A leucine near the C-terminus of the target, a DUF2524 domain-containing protein from Anaerobacillus, sat where both chains of this antibody Fv met, with CDR-H3, CDR-L1 and CDR-L3 gathered around it. The rest of the site was mostly helical and rich in acids and amides.

Target sequence: MATHEQVKEQLQQVGEILQLAEEQLNSAKQVQGGDDIKYDEAQLQLEQINNHIERLLMSATPEQRDQLFRARQQVNQMQNKMILGI

Starting Fv: VH: EVQLLESGGGLVQPGGSLRLSCAASGFTSYALYLSWVRQAPGKGLEWVSSIFGSSGTTYYADSVKGRFTISRDNSKNTLYLQMNSLRAEDTAVYYCARPYYDEESDGPYNLVWGQGTTVTVSS VL: QAVLTQPASLSASPGASASLTCTLRSGISVGIYYIYWYQQKPGSPPQYLLRYYSDSDKQQGSGVPSRFSGSKDASANAGILLISGLQSEDEADYYCMIIYGNLLVFGGGTKLTVL

The two are predicted to dock like this:
């Protein structure tokens, strides 16, 4: 069973990673070649947090499942922005 | 006008090697995610490999792992695919694809595709 | 098991509508993903048509007629490409695609015939 603290910590980390990814996305749009290393690191962190959310979903309560599903949507939206330039 | 142009295809025997190139021109934005996608005769699109920009993080389809190597040379704005130990089932048109965002046009670009280069693997 | 499944072929009359489906594998919810659609004519590379996430988050490709539209059918776990007012030049192969695990994943494609 996913604990309340595990879910709370993962949702907080999602918010932090999304903030960092958006900063890198905005930097890349303003300046050609931005900071490629930080951009790639943000993409990898999104992949890692997505995998953690998927594992928590396997044992989540219905209420936790809804929160984690919405977090997955946000992570996938950012992945699309960073890969395809939505 | 943006363009991608693949080259390096040809006829090769099984077990042989080829190196594909994809030259980009006319792009005003930097691409951090570059891909090869192939299409066997009469078949659908199959993702082959992708590379993230400066980190060099690479991804491969299971069907090509250990045989194909994707790389890029940013100074030449060129993407490569080194193909070793080629098999008959690798016969396909190989496309390169990259995202494009043009802030001036605000166009809804997604993937820009090249015209493709044909690889034929047969005895 | 394929991540995205499309019917191999579909036929429709000029002036009618065609509804092309892209079904995600069980366990992969269509509600999470942007669904991208591409058109490919013989001898040519694929061309981007549109993407659909929701009615408030969608995008038409440059120069793509408004008779092409995207949607989702949550009960079928599928993305939908609707082509209304079919014309002969709409005869083509159609592919769906999603970003899955930082990878491009394509459906098998649907050959649309306009009779």
């Amino acid at each position: 069973m996913a604990t309340h603290e595990q879910v709370k910590e993962q949702l907080q980390q999602v918010g932090e990673i999304l903030q960092l990814a958006e900063e890198q996305l905005n930097s890349a749009k303003q300046v050609q070649g931005g900071d490629d290393i930080k951009y790639d690191e943000a993409q990898l962190q999104l992949e890692q947090i997505n995998n953690h959310i998927e594992r928590l979903l396997m044992s989540a309560t219905p209420e936790q499942r809804d929160q984690l599903f919405r977090a997955r949507q946000q992570v996938n939206q950012m992945q699309n922005k960073m890969i395809l330039g939505i | 006008e943006v363009q991608l142009l693949e080259s390096g295809g040809g006829l090769v025997q099984p077990g042989g090697s080829l190196r594909l190139s994809c030259a980009a021109s006319g792009f005003t934005s930097y691409a951090l995610y570059l891909s090869w996608v192939r299409q066997a005769p009469g078949k659908g699109l199959e993702w082959v490999s992708s590379i993230f920009g400066s980190s060099g993080t690479t991804y491969y389809a299971d069907s090509v792992k250990g045989r194909f190597t994707i790389s890029r040379d940013n100074s030449k704005n060129t993407l490569y695919l080194q193909m070793n130990s080629l098999r008959a089932e690798d016969t396909a048109v190989y496309y390169c694809a990259r995202p494009y965002y043009d802030e001036e046009s605000d166009g809804p670009y997604n993937l820009v595709w090249g015209q493709g280069t044909t690889v034929t693997v047969s005895s | 098991q394929a991540v995205l499944t499309q019917p191999a072929s579909l036929s429709a009359s000029p002036g009618a509508s065609a509804s092309l489906t892209c079904t995600l594998r069980s366990g992969i919810s269509v509600g999470i993903y942007y669904i991208y659609w591409y058109q490919q004519k013989p001898g040519s590379p694929p061309q981007y048509l549109l993407r659909y996430y929701s009615d408030s988050d969608k995008q038409q490709g440059s120069g793509v007629p408004s008779r092409f539209s995207g949607s989702k059918d949550a009960s079928a776990n599928a993305g939908i490409l609707l082509i209304s007012g079919l014309q002969s030049e709409d005869e083509a192969d159609y592919y769906c695609m999603i970003i899955y695990g930082n990878l491009l994943v394509f459906g098998g494609g649907t050959k649309l015939t306009v009779l």

All structures and binding changes here were computed, not measured. Numbering is sequential along each chain. Binder residues are marked VH or VL, and unmarked residues belong to the target.

## Candidate 1

Binding-wise, the VH Leu32→Asn variant was predicted to be improved. The leucine in CDR-H1 had rested against Tyr39. Asparagine kept that contact and added a hydrogen bond to Gln43, while VH Phe52 gained packing on Leu44. A polar group probably suited these surroundings better, and this became the reference.

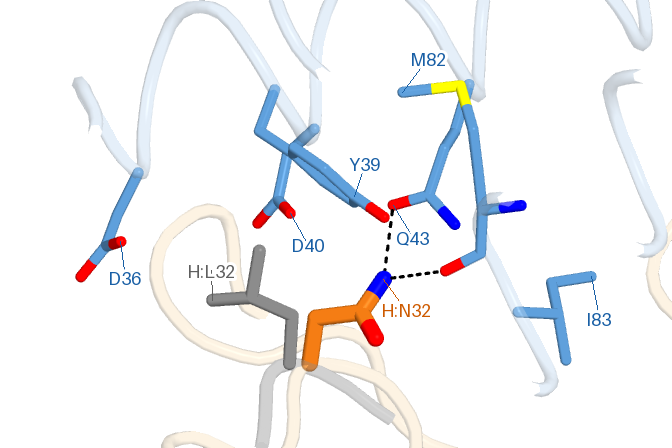
VH Leu32→Asn near Tyr39 and Gln43, with the old side chain gray, the new one orange and target residues blue. Here and below, any dashes link polar atoms that lie close in one sampled model; the text goes by what most predictions agree on, which may be fewer bonds.

## Candidate 2

With VH Thr57→Leu, predicted binding stayed put. This CDR-H2 position traded packing on Leu44 for packing on Asp40. Elsewhere, hydrogen bonds to Asp36 appeared while bonds to Gln43 and Asp40 went, so gains and losses may have cancelled. The edit was not kept.

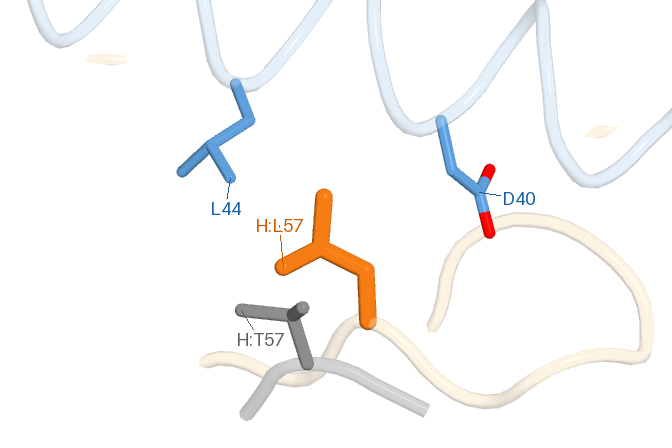
VH Thr57→Leu beside Asp40 and Leu44.

## Candidate 3

Modelled binding by the VH Tyr33→Phe/VL Ser29→Asp variant resembled that of the reference. Both positions held their partners, Ile83 and Phe69 respectively, which suggested that the tyrosine hydroxyl added little. The reference stood.

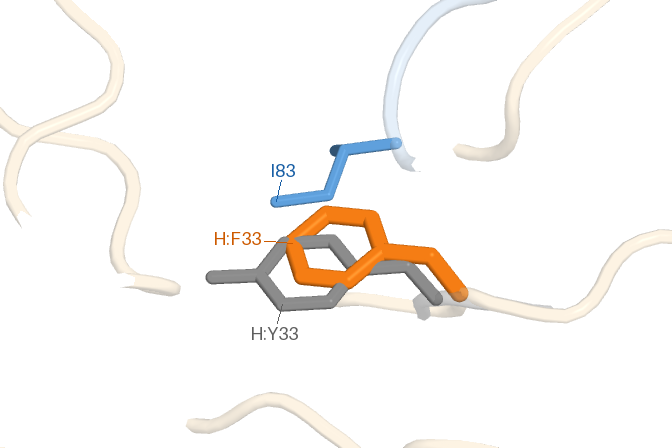
VH Tyr33→Phe beside Ile83.

## Candidate 4

VH Gly53→Glu/VH Ser55→Arg weakened predicted binding to the target. In CDR-H2, the serine had hydrogen-bonded to Asp40, whereas arginine only leaned on it. The glutamate, like the glycine before it, hardly reached that acid. Added bulk or charge repulsion could have been responsible, but neither edit was isolated, and both were dropped.

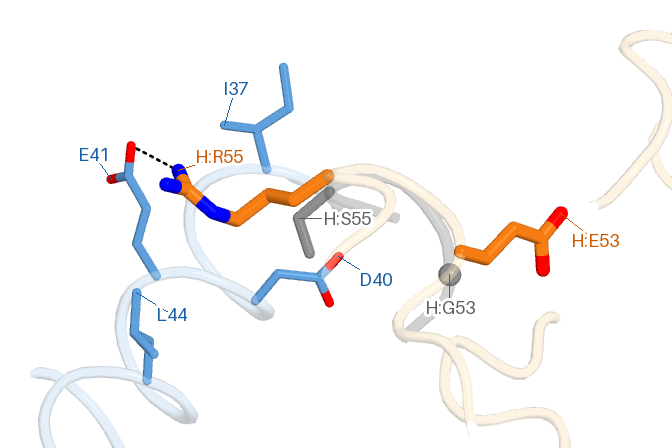
VH Gly53→Glu/VH Ser55→Arg with Ile37, Asp40, Glu41 and Leu44.

## Candidate 5

In binding terms, the VH Tyr30→Arg/VH Tyr33→Leu variant was predicted to be severely impaired. Arginine gained a salt bridge with Asp36, where the tyrosine had only packed, and leucine still met Ile83. Farther away, VL Tyr33 lost its hydrogen bond to Arg72. These contacts did not readily explain so large a drop, and the pair was discarded.

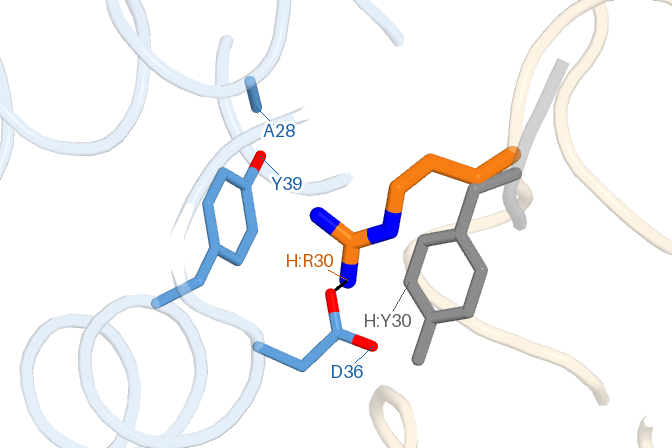
VH Tyr30→Arg with Ala28, Asp36 and Tyr39.

## Candidate 6

On VH Ser55→Asn alone, computed binding went down sharply. The serine had packed on Asp40 and bonded to it through both backbone and side chain, but asparagine merely grazed Ile37 and Asp40. Taken with the earlier arginine, this suggested a turn with little room for larger side chains. The reference kept its serine.

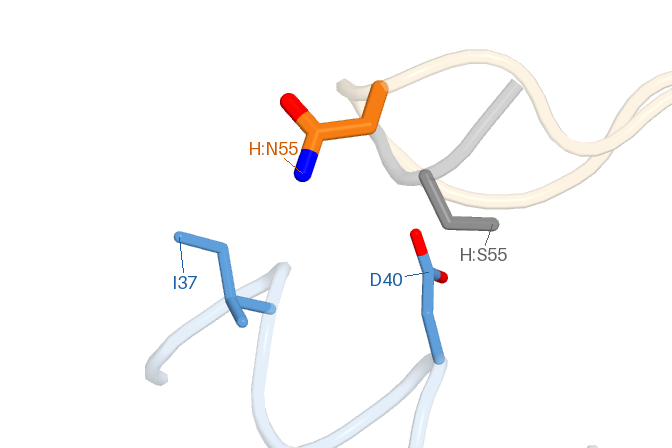
VH Ser55→Asn near Ile37 and Asp40.

## Candidate 7

Predicted binding by the VH Leu111→Tyr variant trailed far behind that of the reference. This CDR-H3 leucine had packed against Leu84. The variant could not be placed reliably on the target, so crowding by the ring remained only a guess. The edit was rejected.

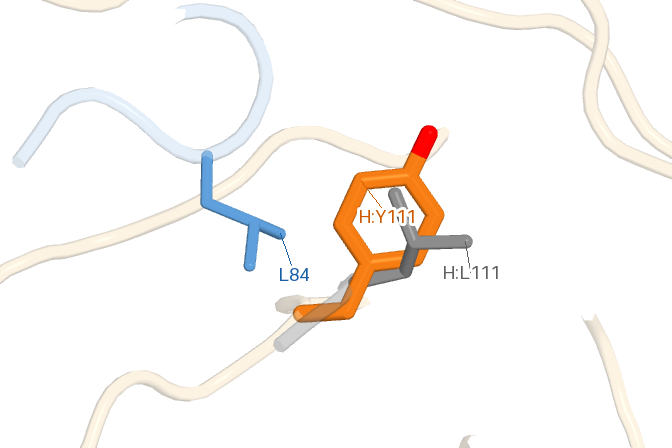
VH Leu111→Tyr shown with Leu84.

## Candidate 8

VH Ser54→Arg left predicted binding essentially unchanged. The CDR-H2 serine had hydrogen-bonded to Asp40 and to the backbone of Asp36 and Ile37. Arginine replaced those bonds with packing and a salt bridge at Asp36, and VH Asn32 lost its bond to Gln43. It looked like an even trade and was not carried forward.

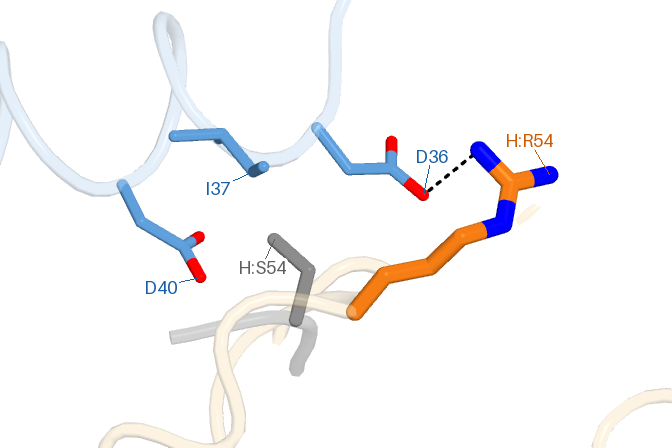
VH Ser54→Arg with Asp36, Ile37 and Asp40.

## Candidate 9

For binding, the VH Asn32→Arg/VL Gly101→Asn variant came out improved in the prediction. Arginine gave up the Gln43 bond but stayed against Tyr39, formed a salt bridge with Asp36 and bonded to the Gly33 backbone. In CDR-L3, where glycine had made almost no contact, asparagine packed on Glu47 and Asn50 and hydrogen-bonded to Asn50, Asn51 and Gln79.

A cation beside an acid and an amide among amides both made chemical sense, so either could have contributed. The pair became the new reference.

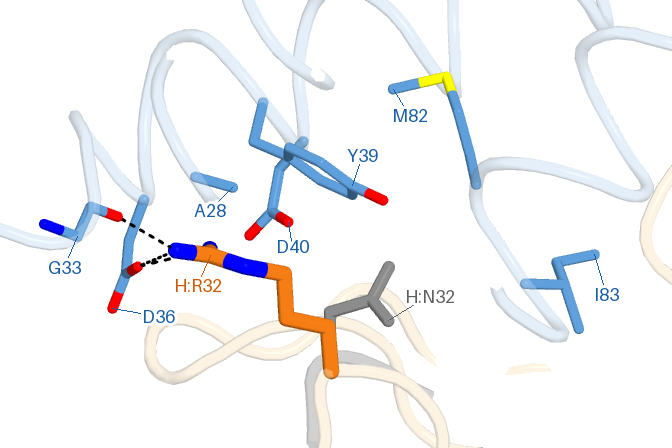
VH Asn32→Arg with Gly33, Asp36 and Tyr39.

## Candidate 10

After VL Tyr36→Val, expected binding fell steeply. The CDR-L1 tyrosine had hydrogen-bonded to Asn80 and packed on Leu84. Valine, short and without a hydroxyl, scarcely reached Leu84, and contacts with Asp40, Phe69 and Gln73 were lost elsewhere. The tyrosine apparently helped seat the wider interface, and it stayed.

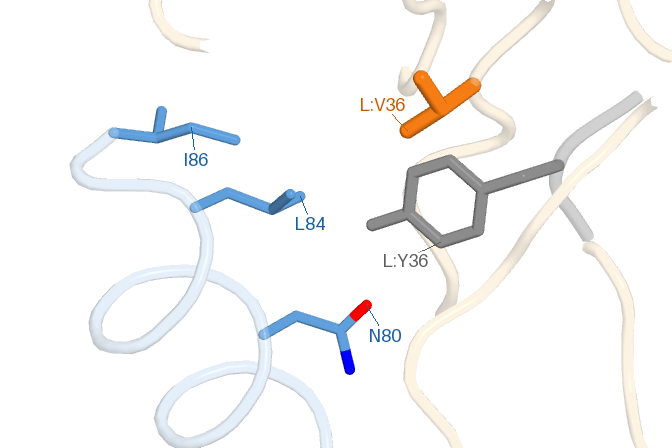
VL Tyr36→Val with Asn80, Leu84 and Ile86.

## Candidate 11

Computed binding by the VL Tyr36→Ile/VL Arg51→Trp variant fell far short of the reference. Isoleucine also lost the Asn80 bond and only brushed Leu84. The framework tryptophan packed on Ile86, where arginine had lacked a stable contact, but the Fv shifted and CDR-L1 lost its packing on Phe69. The valine result pointed to the missing tyrosine as the likely cause, leaving the tryptophan's own effect unknown. Neither edit was kept.

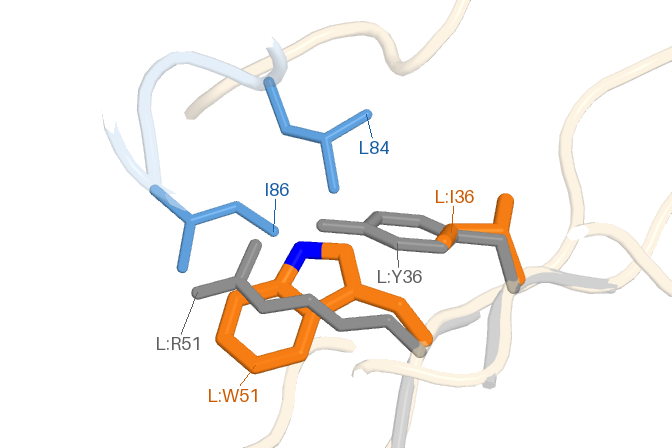
VL Tyr36→Ile/VL Arg51→Trp near Leu84 and Ile86, with the old binder laid onto the new pose.

## Candidate 12

VH Pro99→Tyr greatly weakened modelled binding. The CDR-H3 proline had sat against Leu84, and tyrosine touched both Ile83 and Leu84. However, the binder moved, gaining hydrogen bonds to Asn76 and Asn80 while giving up Phe69 packing and a bond to Gln73. The larger ring may have levered it out of position. Proline was retained.

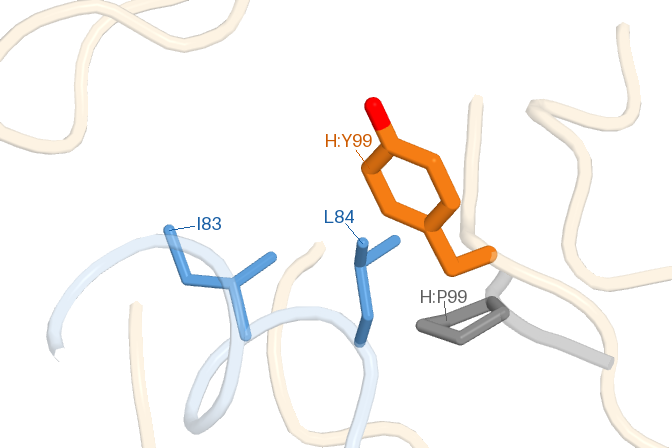
VH Pro99→Tyr beside Ile83 and Leu84.

## Candidate 13

Binding-wise, the VH Leu111→Ile variant was about unchanged in the prediction. Isoleucine made only glancing contact with Leu84, and VL Ile99 also lost its packing there. The position seemed to tolerate an aliphatic residue of equal size much better than tyrosine. The reference remained as it was.

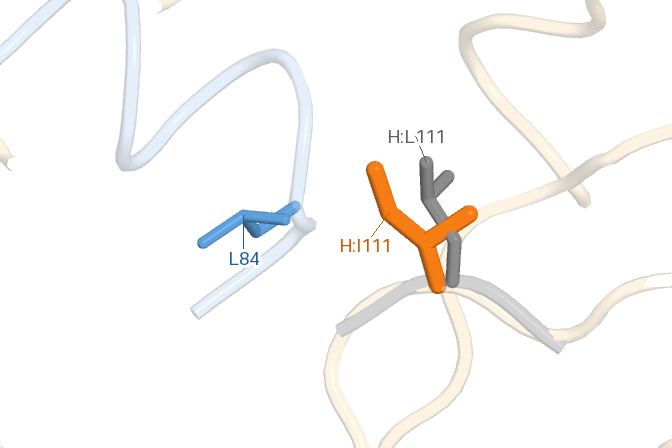
VH Leu111→Ile shown with Leu84.

## Candidate 14

With VH Ser55→Gly/VL Tyr100→Asp, predicted binding went up. Glycine lost the serine's hydrogen bond to Asp40, but the backbone of VH Gly53 gained one. VH Tyr30 also settled against Asp36, and VH Arg32 against Ala28. Glycine may have let the turn adjust in a way that larger residues could not.

In CDR-L3, the tyrosine had hardly touched Glu54 or Arg72, and aspartate put a negative charge close to Glu54, which would normally be unfavorable. That contact did not explain the gain, and neither edit was tested alone. Both entered the reference.

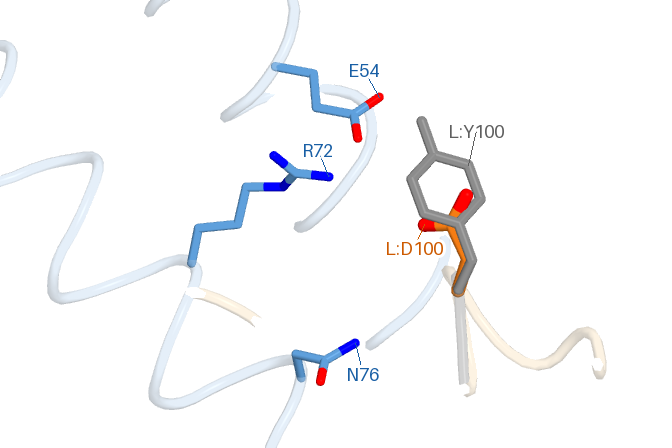
VL Tyr100→Asp with Glu54, Arg72 and Asn76.

## Candidate 15

Expected binding by the VH Tyr30→Trp/VL Tyr34→Asn variant was close to that of the reference. Tryptophan lost the hydrogen bond and packing at Asp36 and found no lasting partner. In CDR-L1, asparagine hydrogen-bonded to Gln77 and Asn80, where the tyrosine had only packed. The changes may have offset each other, and they were not adopted.

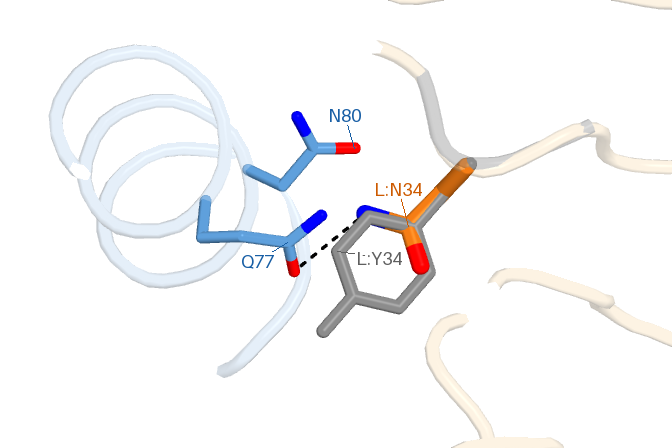
VL Tyr34→Asn beside Gln77 and Asn80.

## What this target wanted

Candidate 14 was the best overall, with predicted binding far better than the start and a confidently modelled interface. Relative to the start, it carried VH Leu32→Arg/VH Ser55→Gly/VL Tyr100→Asp/VL Gly101→Asn.

Final Fv: VH: EVQLLESGGGLVQPGGSLRLSCAASGFTSYARYLSWVRQAPGKGLEWVSSIFGSGGTTYYADSVKGRFTISRDNSKNTLYLQMNSLRAEDTAVYYCARPYYDEESDGPYNLVWGQGTTVTVSS VL: QAVLTQPASLSASPGASASLTCTLRSGISVGIYYIYWYQQKPGSPPQYLLRYYSDSDKQQGSGVPSRFSGSKDASANAGILLISGLQSEDEADYYCMIIDNNLLVFGGGTKLTVL

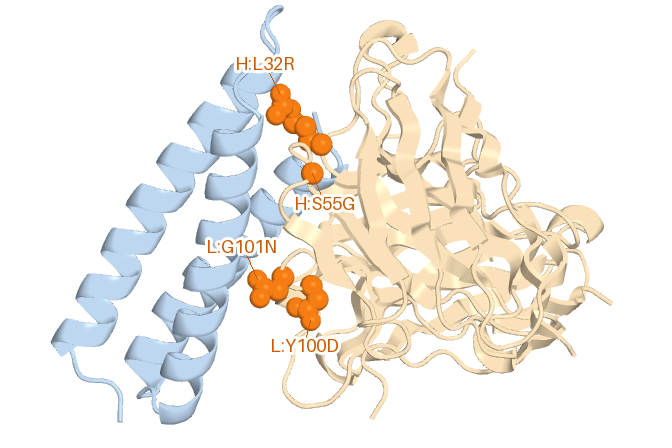
The final complex, with the target pale blue, the binder pale orange and side chains that differ from the start as orange spheres.

Around Leu84, the predictions favored a close hydrophobic fit: proline at VH 99, leucine or isoleucine at VH 111, and a tyrosine at VL 36 that also bonded to Asn80. Either tyrosine or phenylalanine at VH 33 served against Ile83.

At the acidic Asp36 and Asp40 patch, they favored arginine at VH 32 and a small residue at VH 55. Near Asn50, Asn51 and Gln79, they favored an amide at VL 101. The arginine, glycine and amide each arrived in a paired edit, so their separate contributions remained uncertain.

The changes to avoid, going by the predictions, were bulky rings at VH 99 or VH 111, branched aliphatics at VL 36 and larger side chains at VH 55. Several large losses also came with CDR-L1 losing contact with Phe69, and a new salt bridge to Asp36 did not guarantee a gain.